Engineer: The target is a cupin domain-containing protein from Actinomycetes: MRTLALRGGARVAVVPAEWCDAFGVVIRGRVQLELRDSEPGPILGRGAGFWLRGTGVRALRNPGRRTAKVRVVTPGPARSPASRGTL

The starting antibody Fv, numbered sequentially along each chain, is: VH: QVQLQQSGPRLVRPSQTLSLTCAISGDTSTFEAAYWSWIRQSPSRGLEWLGRTLPFSPGGNKYAVSVESRITVNPDTSRNQFTLQLNSVTPEDTALYYCARDKFTRSGSYYFGYWGQGTLVTVSS VL: QSALTQPASVSGSPGQSITISCTGTSSNDISGKAVHWYQQHPDKAPKVLLYEDSKRASGVSSRFSGSKSGNTASLTISGLQAEDQADYHCQSLDSSNIAVFGGGTKLTVL

Predicted complex (target, then binder):
């Protein structure tokens, strides 16, 4: 779990390999999704959730002047003894 | 570029449920991340937005107050489709029904950039 | 009742200019909001002409122009042609960011 902070006007790229199974929740402010070819997408406010896997979302943009925050959660079961990268 | 193709019955009896399907083809890579709307048109009321879904967002559905007690819009991501269900119809629900894709602007407004072909639904006994 | 007010009909002759108005109501003030315009020919779905008051959609002739002053948006068609005969709809967002439409204007080319 991590929190992204976007200052007013900021853009954060969605890298497919880093984000393919992540779920985002807006916890402060608003973000506008950016689709491929820089197409503007929906504007999401506090409490809105969205999947980042294979959905065509390329970036998050803060259209406002106040800092926006998005909590990113990777879907995950109960913790396993094997850690990623040791197998 | 997307294409929207509608299907569903054209005649519905009063008190029954009107059900329509909109199938999306072409570039469906953004299906889950877009708003998909139903809009109807009648001579007496003109164009009337009914509701929309945002497939990947819980709580992403929104409905017009005038129909919110009777309407459901559901996405089907596996088929790139979305549906309209309108319960307890009356002759006043007779209209030309369109599905559409919302298109957002950088200012945060939106309009309907892609439309289905329209389905004339008659509610009559 | 439509959320935005348009004249029911407008007419003009080939070569003339005509203007179609779209006025907000007390519950749907558009002075600070974008207005979008659609053209709809008989038996066809609406097609966007202008968005954000004055921006032309791809492939739309420069004969179509738009403006907004206060609570009234305007669509102007210059050099009127027979194929411009259609219904024209304005659209904006209400205070809850829900799409609302004008009642539509039937343009007749005489």
């Amino acid at each position: 779990m991590r929190t992204l902070a976007l200052r007013g006007g900021a853009r954060v790229a969605v890298v497919p390999a880093e984000w393919c199974d992540a779920f985002g929740v807006v916890i402060r402010g608003r973000v506008q999704l950016e689709l491929r070819d820089s197409e503007p997408g929906p504007i999401l406010g506090r409490g809105a959730g969205f999947w980042l896997r294979g959905t065509g979302v390329r970036a998050l943009r803060n259209p406002g002047r106040r800092t926006a925050k998005v909590r990113v959660v990777t879907p995950g079961p109960a913790r396993s003894p094997a850690s990623r990268g040791t197998l | 570029q997307v294409q929207l193709q509608q299907s569903g019955p054209r005649l519905v009896r009063p008190s029954q449920t009107l059900s329509l399907t909109c199938a999306i083809s072409g570039d469906t890579s953004t299906f889950e991340a877009a708003y998909w709307s139903w809009i109807r048109q009648s001579p007496s009321r003109g164009l009337e937005w009914l509701g929309r879904t945002l497939p990947f967002s819980p709580g992403g559905n929104k409905y017009a107050v005038s129909v919110e007690s009777r309407i459901t819009v559901n996405p089907d991501t596996s088929r790139n489709q979305f549906t309209l269900q309108l319960n307890s119809v009356t002759p006043e629900d007779t209209a030309l029904y369109y599905c559409a894709r919302d298109k957002f602007t950088r200012s945060g407004s939106y309009y309907f950039g892609y439309w289905g072909q329209g389905t004339l639904v008659t509610v009559s006994s | 009742q439509s959320a935005l007010t348009q004249p029911a009909s407008v007419s003009g002759s080939p070569g003339q200019s005509i203007t179609i108005s779209c006025t907000g109501t007390s519950s749907n003030d558009i002075s600070g909001k974008a207005v979008h315009w659609y053209q709809q020919h008989p038996d066809k779905a609406p097609k966007v002409l202008l968005y954000e008051d004055s921006k032309r959609a791809s492939g739309v002739s420069s004969r179509f122009s738009g403006s907004k002053s206060g609570n009234t948006a305007s669509l102007t068609i210059s050099g009127l042609q027979a194929e411009d005969q259609a219904d024209y709809h304005c659209q904006s967002l209400d205070s809850s960011n829900i799409a609302v439409f004008g009642g539509g204007t039937k343009l007749t080319v005489l």

How does it sit?

Analyst: The heavy chain (HC), rather than the light (LC), forms the interface; residues without a chain label are the target's. In CDR-H1, HC Asp27 forms a salt bridge with Arg36. In CDR-H2, HC Phe56 rests against hydrophobic Leu33, Phe50, Trp51 and Val57. In CDR-H3, HC Phe104 covers Pro40 through Pro42. All structures and binding effects here are computed and would need experimental confirmation.

Engineer: What does HC p.Phe56Leu/p.Phe104Thr do?

Analyst: It far outperforms the start in silico and becomes the incumbent. HC Leu56 keeps Leu33 and Phe50, adds Thr55, and forms a backbone-to-backbone hydrogen bond with Trp51. HC Thr104 retains only Gly41, and HC Thr105 loses its bond to Gln32. The smaller leucine may let the backbones meet, though either swap could be responsible.

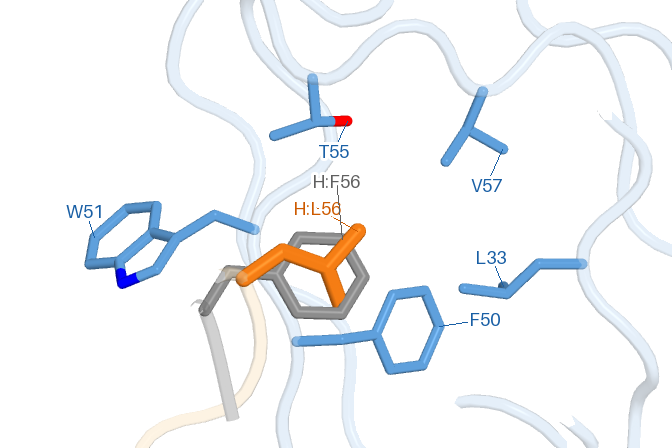
HC p.Phe56Leu near Leu33, Phe50 and Trp51, with the old side chain gray, the new orange and target residues blue. The close-ups each come from a single predicted structure, whose polar contacts are dashed; only those that persist from model to model count as bonds in the text.

Engineer: And HC p.Ser29Gln/p.Glu32Tyr?

Analyst: Predicted binding is reduced. HC Ser29's hydrogen bond to Arg36 disappears, and the longer glutamine only grazes Thr55. The tyrosine meets Thr55 as the glutamate does, apparently offering little compensation, while HC Thr30 leaves Leu35.

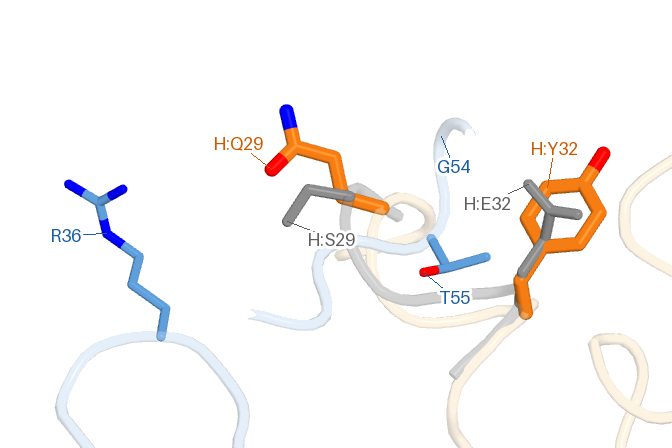
HC p.Ser29Gln/p.Glu32Tyr beside Arg36, Gly54 and Thr55.

Engineer: How about HC p.Leu56Tyr/p.Ser57Arg?

Analyst: That variant underperforms badly in silico. HC Tyr56 keeps the packing but loses the Trp51 backbone bond. HC Arg57 lies against Ala48, giving up serine's Phe50 contact and hydrogen bond to the Gly49 backbone. A new salt bridge from HC Arg106 to Glu34 seems insufficient to offset this.

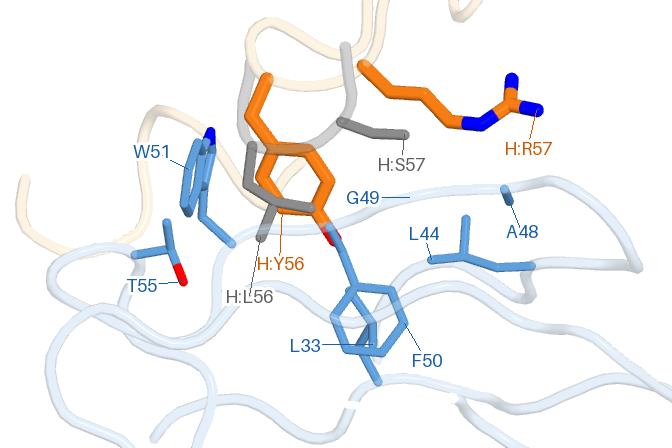
HC p.Leu56Tyr/p.Ser57Arg with Ala48, Gly49, Phe50 and Trp51.

Engineer: What comes of HC p.Ala33Gln/p.Thr104Gln?

Analyst: It is predicted to bind far worse. HC Gln33 engages Leu35 and HC Gln104 adds Pro42, but CDR-H1 loses its Arg36 salt bridge and the packing of HC Thr30 and HC Glu32. Extra bulk may displace that loop.

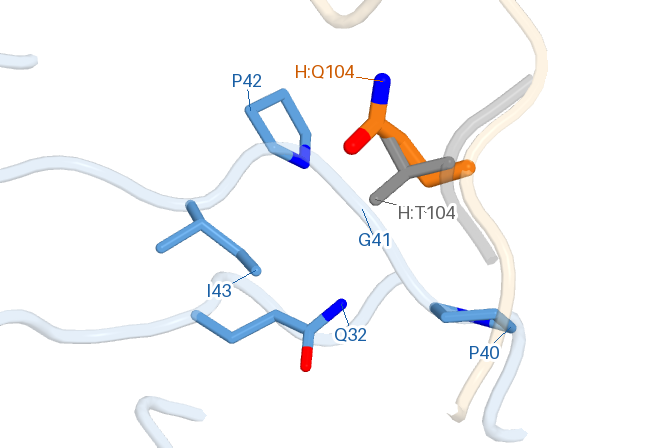
HC p.Thr104Gln alongside Pro40, Gly41 and Pro42.

Engineer: And HC p.Asp27Gln/p.Ala33Phe?

Analyst: Predicted binding is greatly reduced. No reliable bound arrangement emerges, so explanations are tentative. Glutamine removes the charge that pairs with Arg36, and phenylalanine may not fit where alanine skims Leu35, Pro42, Thr55 and Val57.

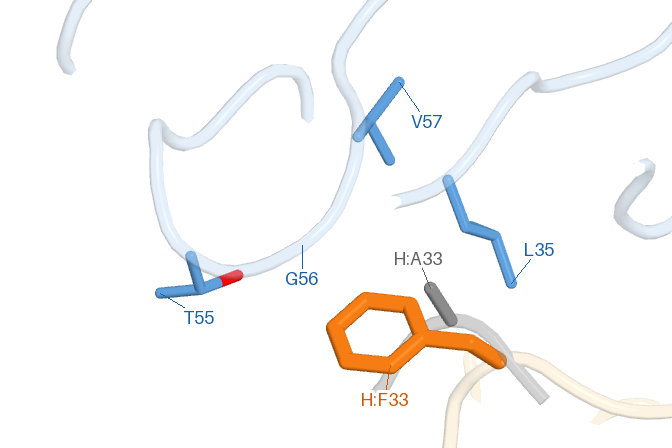
HC p.Ala33Phe near Leu35, Thr55 and Val57.

Engineer: What about HC p.Ala34Val/p.Leu54Phe?

Analyst: Predicted binding is improved, making this the incumbent. HC Phe54 extends leucine's Pro42 contact to Leu33 and Leu44, while HC Val34 brushes Leu35 as well as Pro42. HC Leu56 shifts from Leu33 toward Trp51 and Arg53, and HC Glu32 pairs with Arg53. Fuller hydrophobic coverage may help, but neither swap is isolated.

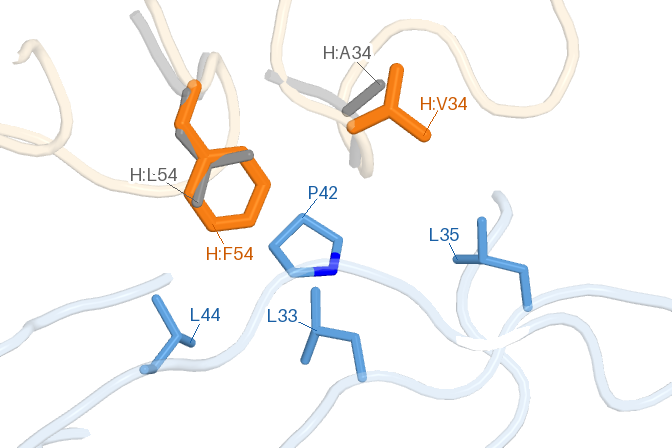
HC p.Ala34Val/p.Leu54Phe with Leu33, Leu35, Pro42 and Leu44.

Engineer: How does HC p.Leu56Ile/p.Ser57Phe fare?

Analyst: It underperforms the incumbent by a wide margin in silico. HC Ile56 contacts Phe50, Trp51 and Thr55, and HC Phe57 lies on Ala48 and Gly49, but both hydrogen bonds to the target's backbone vanish. Nonpolar contact appears a poor substitute. Salt bridges to Arg53 and Glu39 also go.

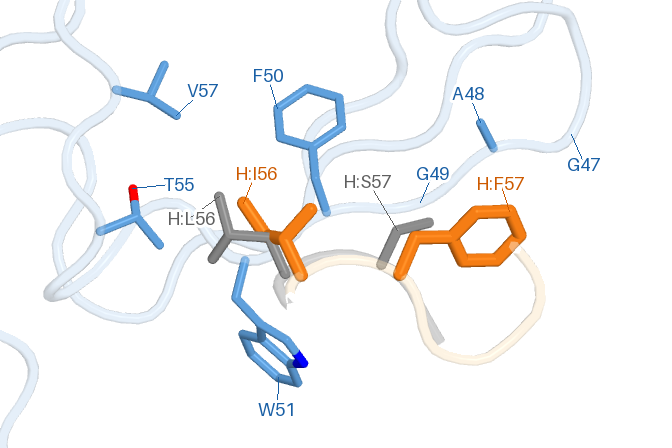
HC p.Leu56Ile/p.Ser57Phe beside Ala48, Gly49, Phe50 and Trp51.

Engineer: And HC p.Tyr35Phe/p.Gly108Ala?

Analyst: This one is predicted to bind much worse. Either ring rests on Pro42, HC Ala108 adds only a faint touch of Arg30 to that of Ile43, and HC Thr104 gains a hydrogen bond to Gly41. The contacts don't explain the drop.

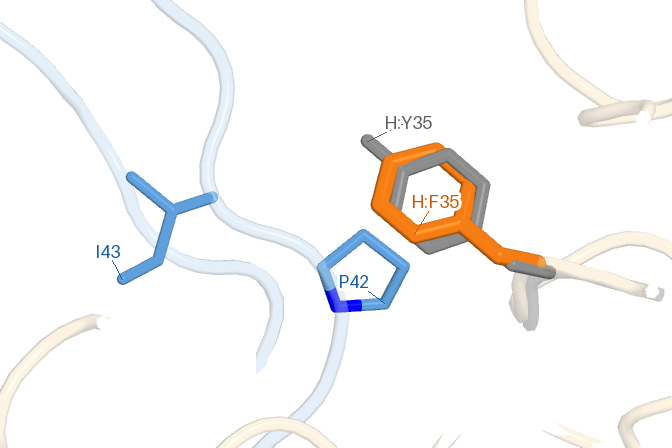
HC p.Tyr35Phe next to Pro42 and Ile43.

Engineer: What happens with HC p.Leu56Ile/p.Pro58Ser?

Analyst: Predicted binding is sharply reduced. The Trp51 backbone bond is lost again. Where HC Pro58 sits against Phe23 and Trp51, serine merely grazes Gly49. Proline may supply both a nonpolar surface and a stiffer loop.

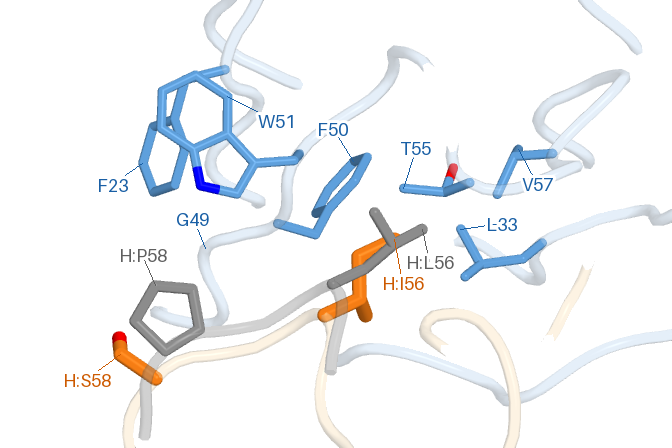
HC p.Leu56Ile/p.Pro58Ser near Phe23, Gly49 and Trp51.

Engineer: How about HC p.Phe54Val/p.Ser57Thr?

Analyst: In silico, it underperforms heavily. HC Val54 drops Leu33 and Leu44 and scarcely reaches Pro42, probably being too short. HC Thr57 keeps a hydroxyl yet loses the Gly49 bond, perhaps because its methyl group alters the fit.

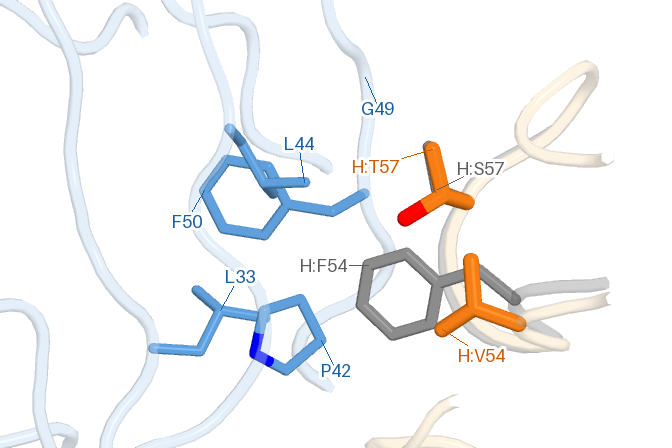
HC p.Phe54Val/p.Ser57Thr with Pro42, Leu44, Gly49 and Phe50.

Engineer: And HC p.Thr30Asp/p.Leu56Asp?

Analyst: The variant is predicted to bind far worse. HC Asp30 gains a salt bridge with Arg36, and HC Asp56 gains one with Arg53 while keeping the Trp51 bond. However, the first sits near negatively charged Glu39, and the second brings charge to a hydrophobic patch. Repulsion and the cost of shedding water may outweigh both bridges.

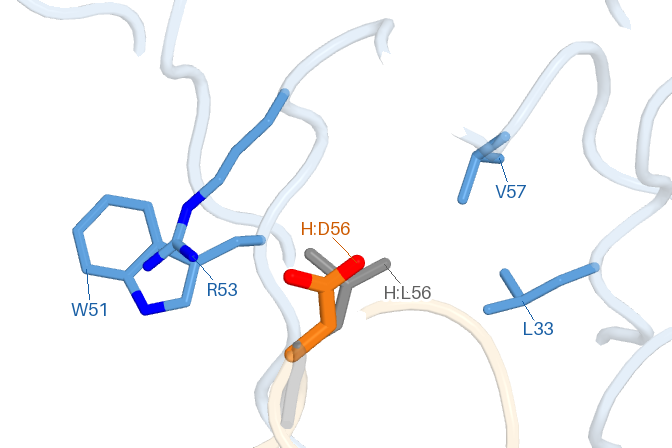
HC p.Leu56Asp among Leu33, Trp51, Arg53 and Val57.

Engineer: What does HC p.Glu32Gly/p.Phe54Leu do?

Analyst: It outperforms the incumbent in silico and replaces it. HC Gly32 gives up the Arg53 salt bridge, and the restored HC Leu54 keeps only Pro42. Meanwhile HC Leu56 returns to Leu33 and Thr55. Glycine might let the loops settle differently, but the contacts alone don't account for the gain.

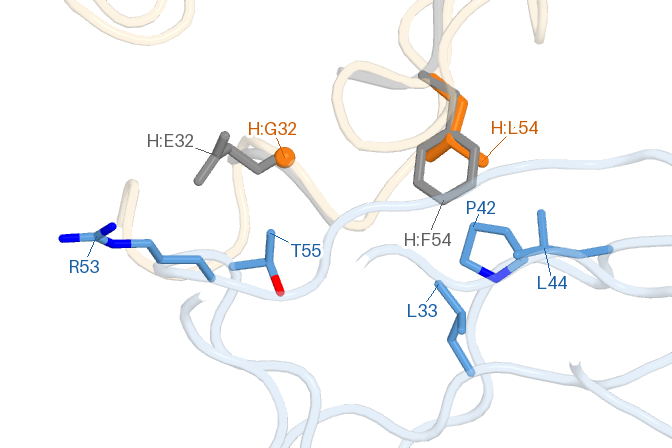
HC p.Glu32Gly/p.Phe54Leu near Leu33, Pro42, Arg53 and Thr55.

Engineer: What about HC p.Ser29Thr/p.Leu56Tyr?

Analyst: Predicted binding is strongly reduced. HC Thr29 gains a hydrogen bond to Arg36, but HC Tyr56 loses Leu33 and Phe50 despite keeping the backbone bond, and HC Pro58 leaves Trp51. The ring may be too bulky for this site.

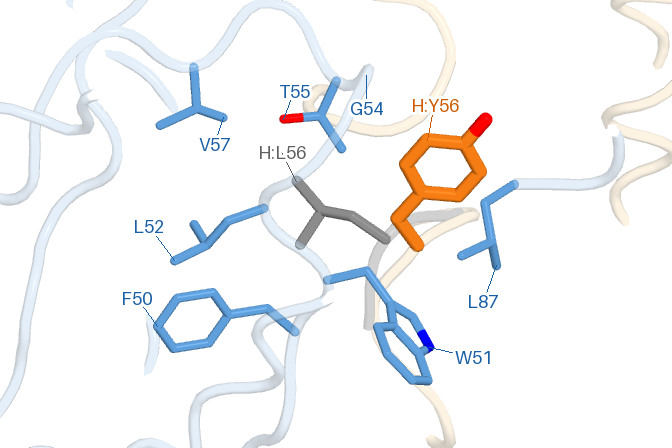
HC p.Leu56Tyr beside Phe50, Trp51 and Thr55.

Engineer: And HC p.Leu56Ile/p.Gly60Glu?

Analyst: It is predicted to bind worse. HC Glu60 reaches Leu44 and Ala48, where glycine has no steady contact. HC Ile56 keeps the backbone bond here but trades Leu33, Phe50 and Thr55 for Trp51, and HC Pro58 loses both aromatic partners. Branching next to the backbone may disturb the loop's fit.

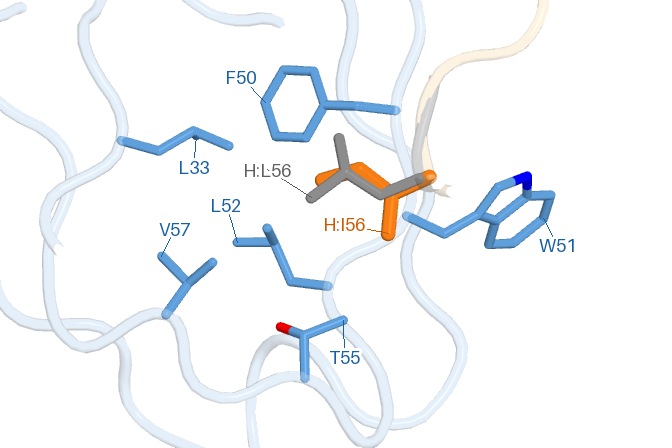
HC p.Leu56Ile with Leu33, Phe50, Trp51 and Thr55.

Engineer: How does HC p.Leu56Val/p.Arg101Asn fare?

Analyst: It underperforms markedly in silico. HC Val56, branched like isoleucine, keeps the backbone bond but loses Leu33 and Phe50, and HC Pro58 again leaves Phe23 and Trp51. Neither residue at HC 101 steadily contacts the target, though an indirect effect is possible, as HC Lys103 stops packing against Glu39.

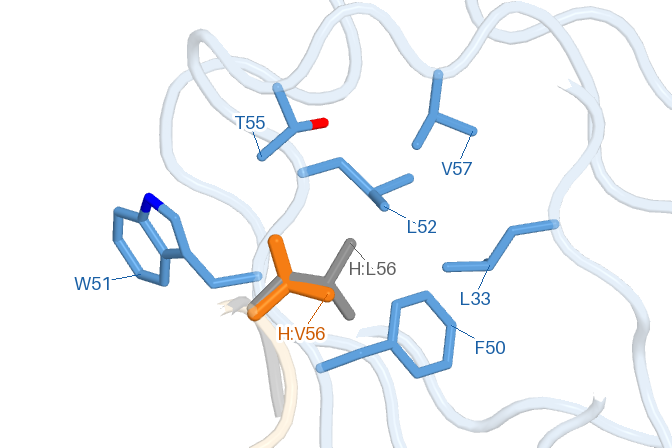
HC p.Leu56Val near Leu33, Phe50, Trp51 and Thr55.

Engineer: Which design ranks highest overall?

Analyst: The one carrying HC p.Glu32Gly/p.Ala34Val/p.Phe56Leu/p.Phe104Thr, predicted to bind far better than the start, with a confidently modelled interface: VH: QVQLQQSGPRLVRPSQTLSLTCAISGDTSTFGAVYWSWIRQSPSRGLEWLGRTLPLSPGGNKYAVSVESRITVNPDTSRNQFTLQLNSVTPEDTALYYCARDKTTRSGSYYFGYWGQGTLVTVSS VL: QSALTQPASVSGSPGQSITISCTGTSSNDISGKAVHWYQQHPDKAPKVLLYEDSKRASGVSSRFSGSKSGNTASLTISGLQAEDQADYHCQSLDSSNIAVFGGGTKLTVL

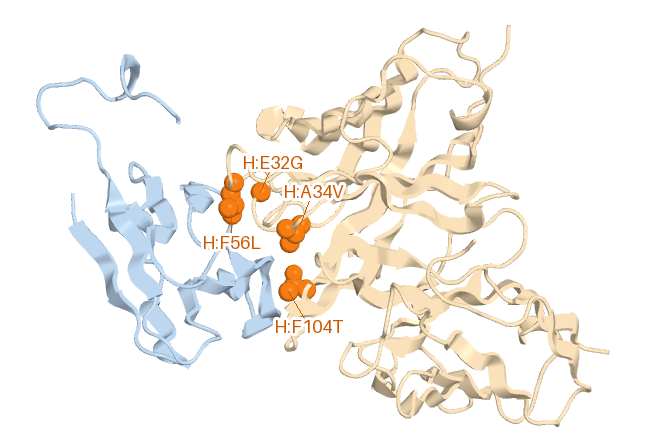
The final complex, with the target pale blue, the binder pale orange and side chains that differ from the start as orange spheres.

Engineer: So what does this target want from a binder?

Analyst: The predictions favor a CDR-H2 fitted closely to the stretch from Gly49 to Trp51. That means leucine at HC 56 for hydrophobic packing and the backbone bond, a small serine at HC 57 to bond Gly49, and proline at HC 58 against Phe23 and Trp51. HC Tyr35 and a leucine or phenylalanine at HC 54 cover Pro42, with compact HC Thr104 on Gly41. Acidic HC Asp27 pairs with Arg36, and basic HC Lys103 with Glu39, while the Arg53 bridge looks dispensable.

Because the swaps come in pairs, individual preferences remain inferences. Still, the predictions disfavor aromatic, beta-branched or acidic residues at HC 56, larger side chains at HC 33 or HC 57, and new salt bridges bought at the expense of hydrophobic fit.